# Reading a binder interface on a BolA family protein

## The two chains and the site

The target is a BolA family transcriptional regulator from a candidate-phylum bacterium, possibly a single domain of it. The binder is a minibinder of 68 residues.

Target sequence: MNKKELLKEMEDALSEMGIQVKYETITGDGGYCKYKDKECIILNRVLPMSARVSALKSILKDLLSKREDVFIKPVVRDSIYGDENDQNSQ

Starting binder sequence: PDYEAQFDRLVEALVSSDLSEAERERIARQFEELRRRIEASGEPVEGYEFDADPSAAVYGMQWLARNQ

Folding the sequences together gives this model.
Amino acid sequence: MNKKELLKEMEDALSEMGIQVKYETITGDGGYCKYKDKECIILNRVLPMSARVSALKSILKDLLSKREDVFIKPVVRDSIYGDENDQNSQ
Amino acid sequence: PDYEAQFDRLVEALVSSDLSEAERERIARQFEELRRRIEASGEPVEGYEFDADPSAAVYGMQWLARNQ
Repeated sequence: MNKKELLKEMEDALSEMGIQVKYETITGDGGYCKYKDKECIILNRVLPMSARVSALKSILKDLLSKREDVFIKPVVRDSIYGDENDQNSQ
Repeated sequence: PDYEAQFDRLVEALVSSDLSEAERERIARQFEELRRRIEASGEPVEGYEFDADPSAAVYGMQWLARNQ
């Protein structure tokens, strides 16, 4: 799966979780925000594709570790975890 | 300390009027100060989290408070 396809799939998965990804003019890379029962992700609108992918991977990994009833496509899950856990055979 | 009330007060300030760039920056610094106090306490605050720089936190909290 190329980075453009992975980025779209991650954004779609987050949207299904109720988490919108918004691109804004900010001074840093951005990150995850939560207020009460609502969540979003703010990213710097000038981030290159690889940085967007890395940021969303990190956030999504953390969210999935805390929420086991979230569905994402197996190929997307493998792309998110494949970089760190080649031996993870669960 | 009641960190939820402090956080809610900052969010209310953020959405109560049209903010100038200077006002947003001032509120961003207040969010960063609050985050530091919460981290120093070692106690998580339910319903409040940002893993982002202060400028991103202001945009995120404003958007979430206004109409999600």

Everything below, structures and outcomes alike, is a model's prediction that no experiment has tested.

The site on the target is built mainly from strands. One strand runs through G31, Y32, C33, K34 and Y35, turns near K36, and returns through K38, E39, C40 and I42. Beside these lie Q20, K22 and E24 on another strand, a loop from T25 to G30, and the helix residues D62 and K66. The surface therefore mixes greasy patches (the tyrosines, cysteines and isoleucines), many lysines, and a loop rich in glycine.

The starting binder met this site in three places. In its helix 1, F7, D8 and V11 reached target Y35. Its short strand, residues 48 to 52, lay along the target's 31 to 36 stretch, with backbone hydrogen bonds from G47, E49 and D51. Its helix 3 placed S55, A56, Y59, M61, W63 and L64 over the remaining strands and the loop. Each variant below is compared with the parent sequence, meaning the best design up to that point.

## The binder strand and the start of helix 3

The first variant carried A52K and A56R. It was predicted to diminish binding severely, so the parent sequence stayed as it was. In the parent, binder A52 sat against target G31, and binder A56 against G30 and I42. With both replacements, the model found no placement it could trust. A likely reason is size: long, charged side chains have little room where alanine had nestled against glycine.

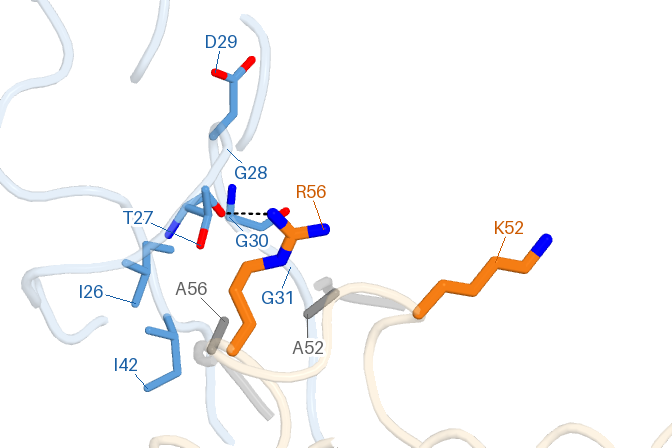
Close-up of A52K and A56R near target residues G30, G31 and I42, with the old side chains gray, the new ones orange and the target's residues blue. Here and below, any dashes link polar atoms that lie close in one sampled model; the description keeps to bonds found in a majority of the models.

The next variant combined G47E and E49F. Computed binding was essentially unchanged, and the parent was kept. Binder G47 had shared a backbone hydrogen bond with target K36, and E47 lost it. F49 did what E49 had done, resting on target Y32 and keeping its backbone hydrogen bond with K34. Binder D53 also gained a hydrogen bond to the backbone of D29. The backbone pairing at position 49 probably matters more than the side chain there, since it survived a change from acid to aromatic ring.

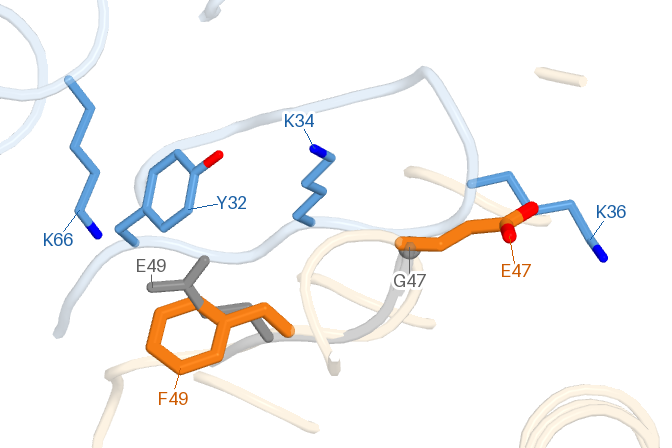
Close-up of G47E and E49F near target residues Y32, K34, K36 and K66.

E49Q and Y59L came next, as a pair. Predicted affinity held level, and the parent did not change. Q49 again kept both the Y32 contact and the backbone hydrogen bond with K34. Binder Y59 had lain against target E24, I26 and I42, whereas L59 touched only E24, and binder M61 let go of K34. The smaller leucine plausibly reaches less far, yet the prediction showed no cost.

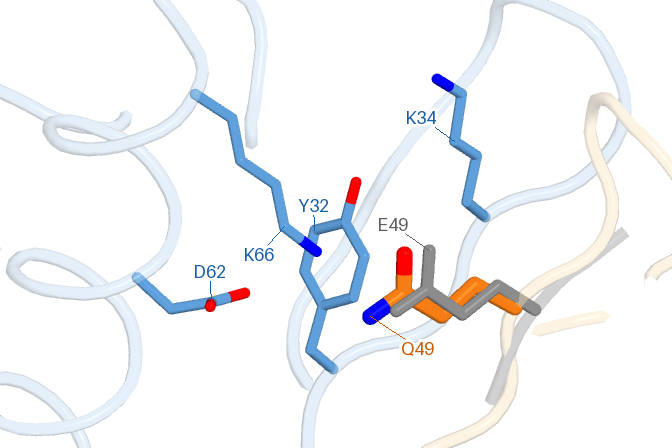
Close-up of E49Q near target residues Y32, K34, D62 and K66.

## Helix 3 over the target's strands

The following variant held S17G and M61F. It was predicted to boost binding, and it became the new parent sequence. Binder position 17 is in a loop and touched nothing on the target before or after. M61 had packed against target K34 and Y35, while F61 kept only Y35. Binder Y48 now leaned on Y35 and K36, although F7 lost its contact with Y35 and S55 lost a hydrogen bond to T27. An aromatic ring may suit the tyrosine better than methionine's flexible chain, but S17G was not tested apart from it.

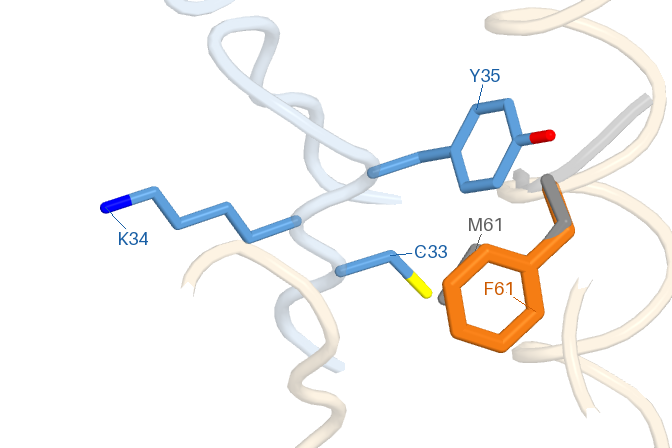
Close-up of M61F near target residues C33, K34 and Y35.

D53E and L64G were then made together. Computed binding went down sharply, and the parent stayed. D53 had hydrogen-bonded to the backbone of target G30. L64 had covered a broad patch: C33, K34, Y35, K38, E39 and C40. The model could no longer place the variant with confidence. Glycine has no side chain to fill that patch, which probably hurt, though the part played by D53E cannot be separated out.

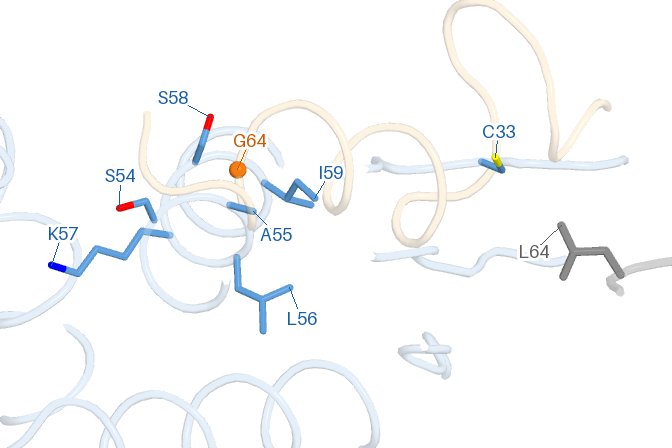
Close-up of L64G, laid onto the earlier design's pose, near target residues C33 and S54 to I59.

Another pair was Y59I and L64Q. Predicted affinity was far lower, and the parent was retained. I59 touched E24 but not I26 or I42. Q64 formed hydrogen bonds to the backbone of C33 and K38 and still packed on K38 and C40, but it gave up its packing on C33, K34, Y35 and E39. Those new hydrogen bonds apparently did not repay the loss of a greasy side chain, although Y59I may have contributed.

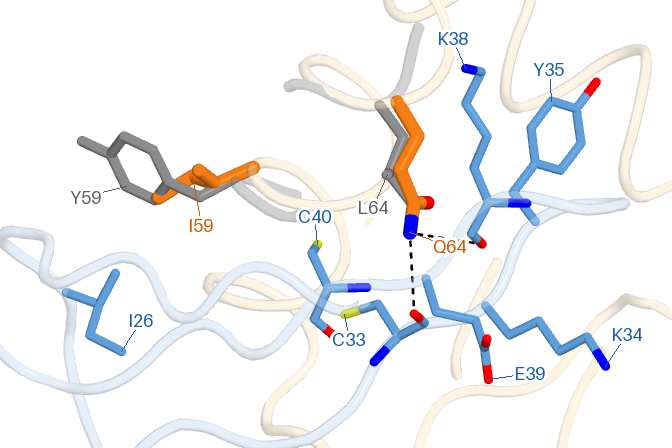
Close-up of Y59I and L64Q near target residues I26, C33, Y35, K38 and C40.

## From helix 1 across to position 55

The next variant paired D8E with F50W. Computed binding neither rose nor fell noticeably, and the parent remained. Binder D8 had hydrogen-bonded to target Y35. E8 kept that bond, packed on Y35 as well, and formed a salt bridge with K36. W50 stayed against C33, as F50 had. F7 and S55 picked up contacts, while Y48 lost K36. Glutamate carries the same negative charge as aspartate, which may be why it served equally well beside a lysine.

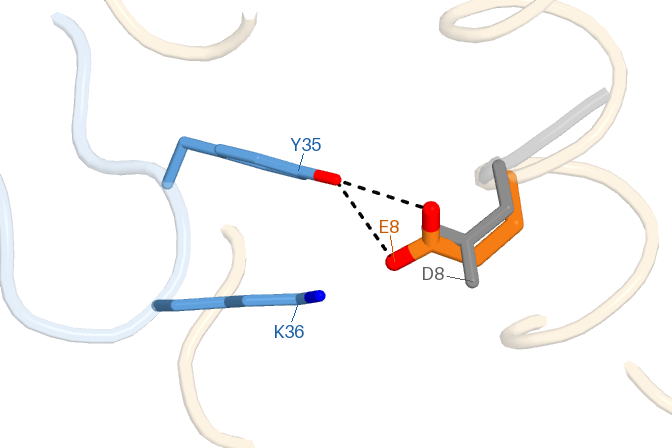
Close-up of D8E near target residues Y35 and K36.

E49A and S55N formed the variant after that. Predicted affinity was about the same, and nothing was carried forward. A49 kept the backbone hydrogen bond with target K34. S55 had hydrogen-bonded to the backbone of T27, but N55 made no lasting contact. Binder D51 gained contacts with Y32, while A56 and Y59 both lost I42. Position 49 again appears to work mostly through its backbone, which even alanine leaves in place.

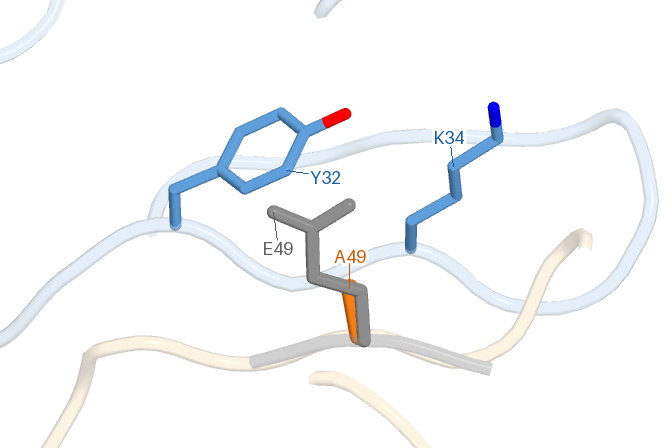
Close-up of E49A near target residues Y32 and K34.

S55V and A57M were tried next. This pair was predicted to diminish binding, and the parent was kept. V55 rested on target I26 but lost the hydrogen bond to the backbone of T27. M57 grazed C33 just as A57 had. Binder E49 gained a salt bridge with K66, though it sat near the like-charged D62, and F50 lost C33. Valine's side chain cannot hydrogen-bond, but S55N had lost the same bond at no predicted cost, so the contacts leave this result unexplained.

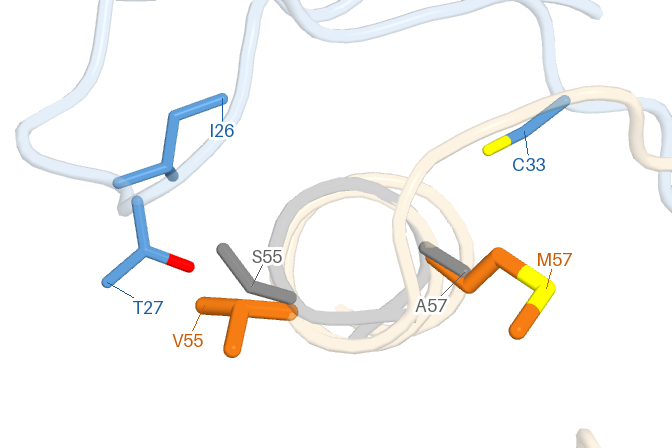
Close-up of S55V and A57M near target residues I26, T27 and C33.

Then came D8S with L64V. Computed binding went down, and the parent stayed in place. S8 only brushed Y35, without the hydrogen bond D8 had made. V64 still packed on Y35, K38, E39 and C40 but no longer reached C33 or K34. Valine is smaller than leucine and probably covers less of this patch. Since D8S also cost a contact, the blame cannot be assigned to either replacement.

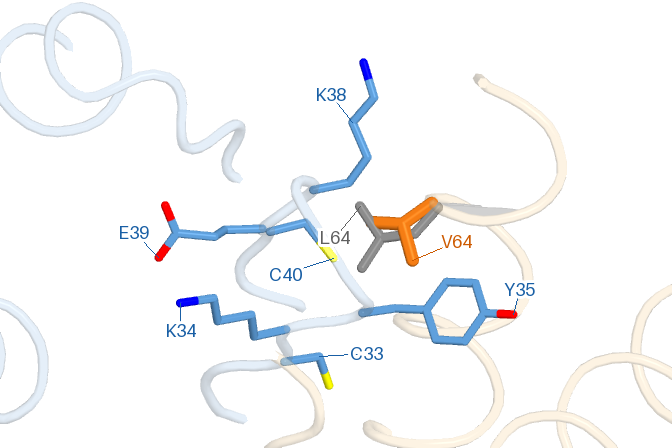
Close-up of L64V near target residues C33, K34, Y35, K38 and C40.

## The middle of helix 3 and the chain end

A57V was tested on its own. Predicted affinity was higher, and this variant became the parent sequence. Binder position 57 only skimmed target C33, both before and after. Elsewhere, E49 formed a salt bridge with K66, D53 gained a backbone hydrogen bond with G30, and S55 packed on I26. The replacement gets the credit because nothing else changed, but its own contacts do not show why it helped.

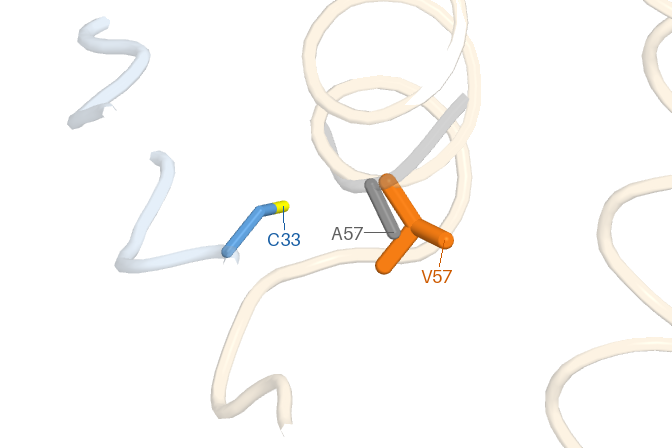
Close-up of A57V near target residue C33.

The next variant contained F50Y and Q68K. Computed binding was lower, and the parent was left alone. Y50 stayed against C33, as F50 had been. Q68 had lightly touched Y35 and K38, while K68 made a hydrogen bond to K38 through its own backbone. Extra positive charge beside the target's lysines is a plausible drawback, though F50Y might also have played a part.

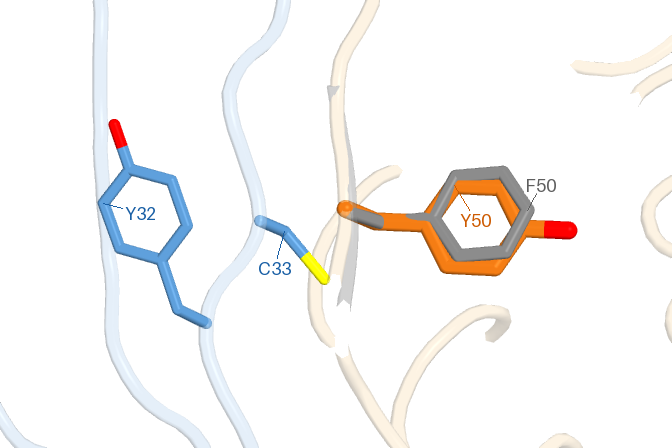
Close-up of F50Y near target residues Y32 and C33.

D8R and G60I were combined after this. The pair was predicted to weaken binding, so the parent did not change. R8 held no lasting contact, and the hydrogen bond from D8 to target Y35 was gone. I60 packed on G31, C33 and I42, where G60 had merely grazed the surface. Meanwhile, binder D53 lost its backbone hydrogen bond with G30, and A56 lost I42. Arginine reverses the charge near K36, which probably suits this spot poorly, but the bulk added at position 60 could matter too.

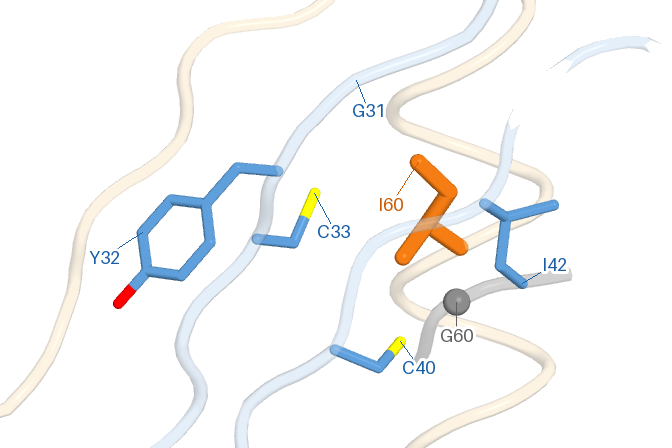
Close-up of G60I near target residues G31, C33 and I42.

## The glycine loop and the edges of the strand

The following variant brought F7Y and D53T together. It was predicted to boost binding by a large margin, and it became the parent sequence. Binder position 7 made no steady contact before or after. D53 had packed on target G28, hydrogen-bonded to the backbone of D29 and G30, and shared a backbone hydrogen bond with G30. T53 kept G28 and both links to G30, and exchanged the D29 bond for one to the backbone of T27. S55 also packed on T27. Removing a negative charge close to the target's D29 may have helped, although F7Y was never tested separately.

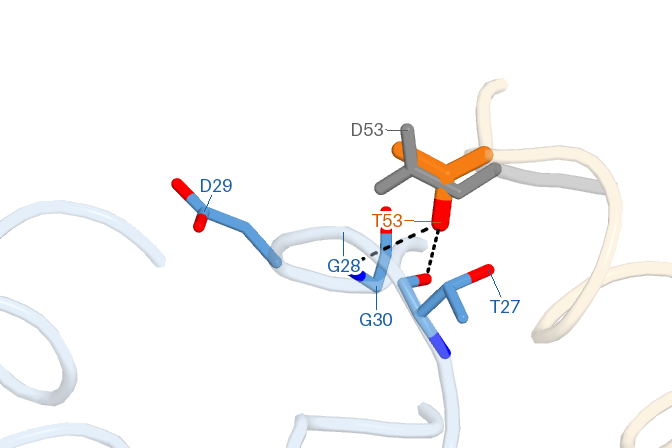
Close-up of D53T near target residues T27, G28, D29 and G30.

Q68R was made alone. Computed binding went down, and the parent was kept. Q68 had packed on K38. R68 moved over to Y35 and K36 and formed a salt bridge with D37, but it also lay close to the like-charged K36. Binder S55 exchanged its packing on T27 for a hydrogen bond. Repulsion from K36 may outweigh the attraction to D37.

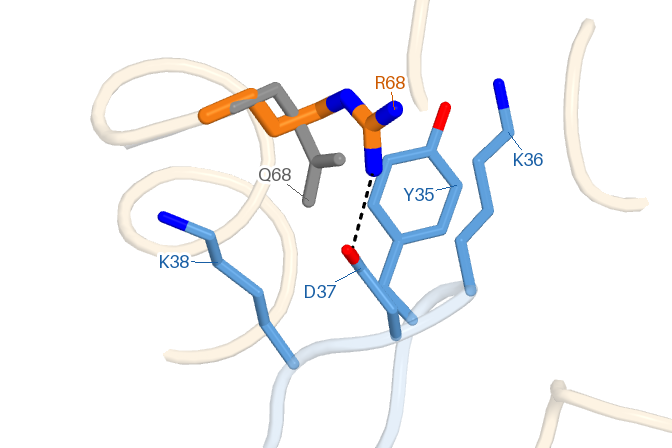
Close-up of Q68R near target residues Y35, K36, D37 and K38.

Y48E and F50W made up the next variant. Predicted affinity was far lower, and the parent stood. Binder Y48 had packed on target Y35, and F50 on C33. The model gave no trustworthy placement for the altered binder. Exchanging an aromatic ring for a charged chain at position 48 probably removed useful contact with Y35. F50W had been neutral beside D8E in an earlier parent, which points towards Y48E without proving it.

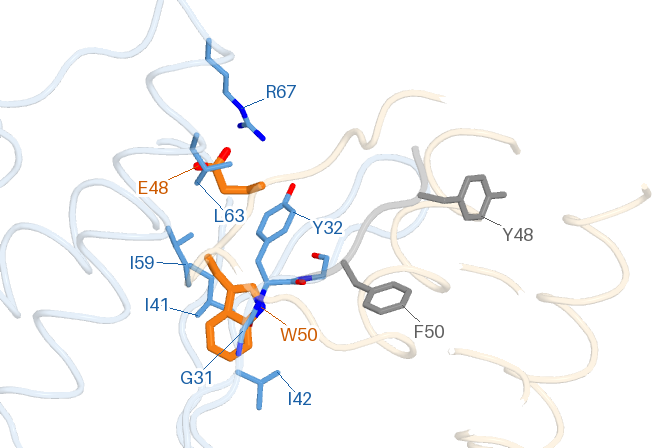
Close-up of Y48E and F50W, laid onto the earlier design's pose, near target residues G31, C33 and I42.

## The whole interface

The best design overall was the variant with F7Y and D53T, which also carried S17G, M61F and A57V from earlier parents. Its predicted affinity is far higher than that of the starting binder, and its modelled interface is confident.

Final binder sequence: PDYEAQYDRLVEALVSGDLSEAERERIARQFEELRRRIEASGEPVEGYEFDATPSAVVYGFQWLARNQ

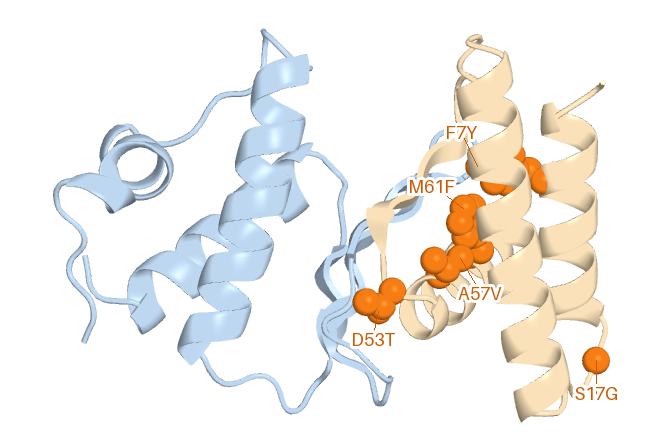
The whole final complex, with the target pale blue, the binder pale orange, and the side chains that differ from the start shown as orange spheres.

What does this target want from a binder? The predictions favor a strand laid along target residues 31 to 36, with backbone hydrogen bonds to Y32 and K34. At binder position 49, the side chain seems almost free: glutamate, phenylalanine, glutamine and alanine scored alike, though always alongside another replacement. The backbone link from position 47 to K36 also looked dispensable.

Beside that strand, the predictions favor small residues at positions 52 and 56, where the target offers glycines. Lysine and arginine there, tried only together, went with a collapse. Position 53 favors threonine over aspartate, with the caveat that F7Y came along with it.

On helix 3, leucine at position 64 is the steadiest lesson. Glycine, glutamine and valine all fared worse, each with a partner that may share the blame. An aromatic residue at position 61 is favored against Y35, and tyrosine at position 48 looks worth keeping for the same neighbor. Valine at 57 helped by itself, for reasons the contacts do not reveal.

Near the target's lysines, charge deserves care. An acid at position 8 is favored over serine or arginine, though both of those were tested in pairs. At position 68, neutral glutamine is favored: arginine alone lowered predicted affinity, and lysine did no better in company. The things to avoid are bulk against the glycines, polar or undersized replacements for L64, and added positive charge beside K36 and K38.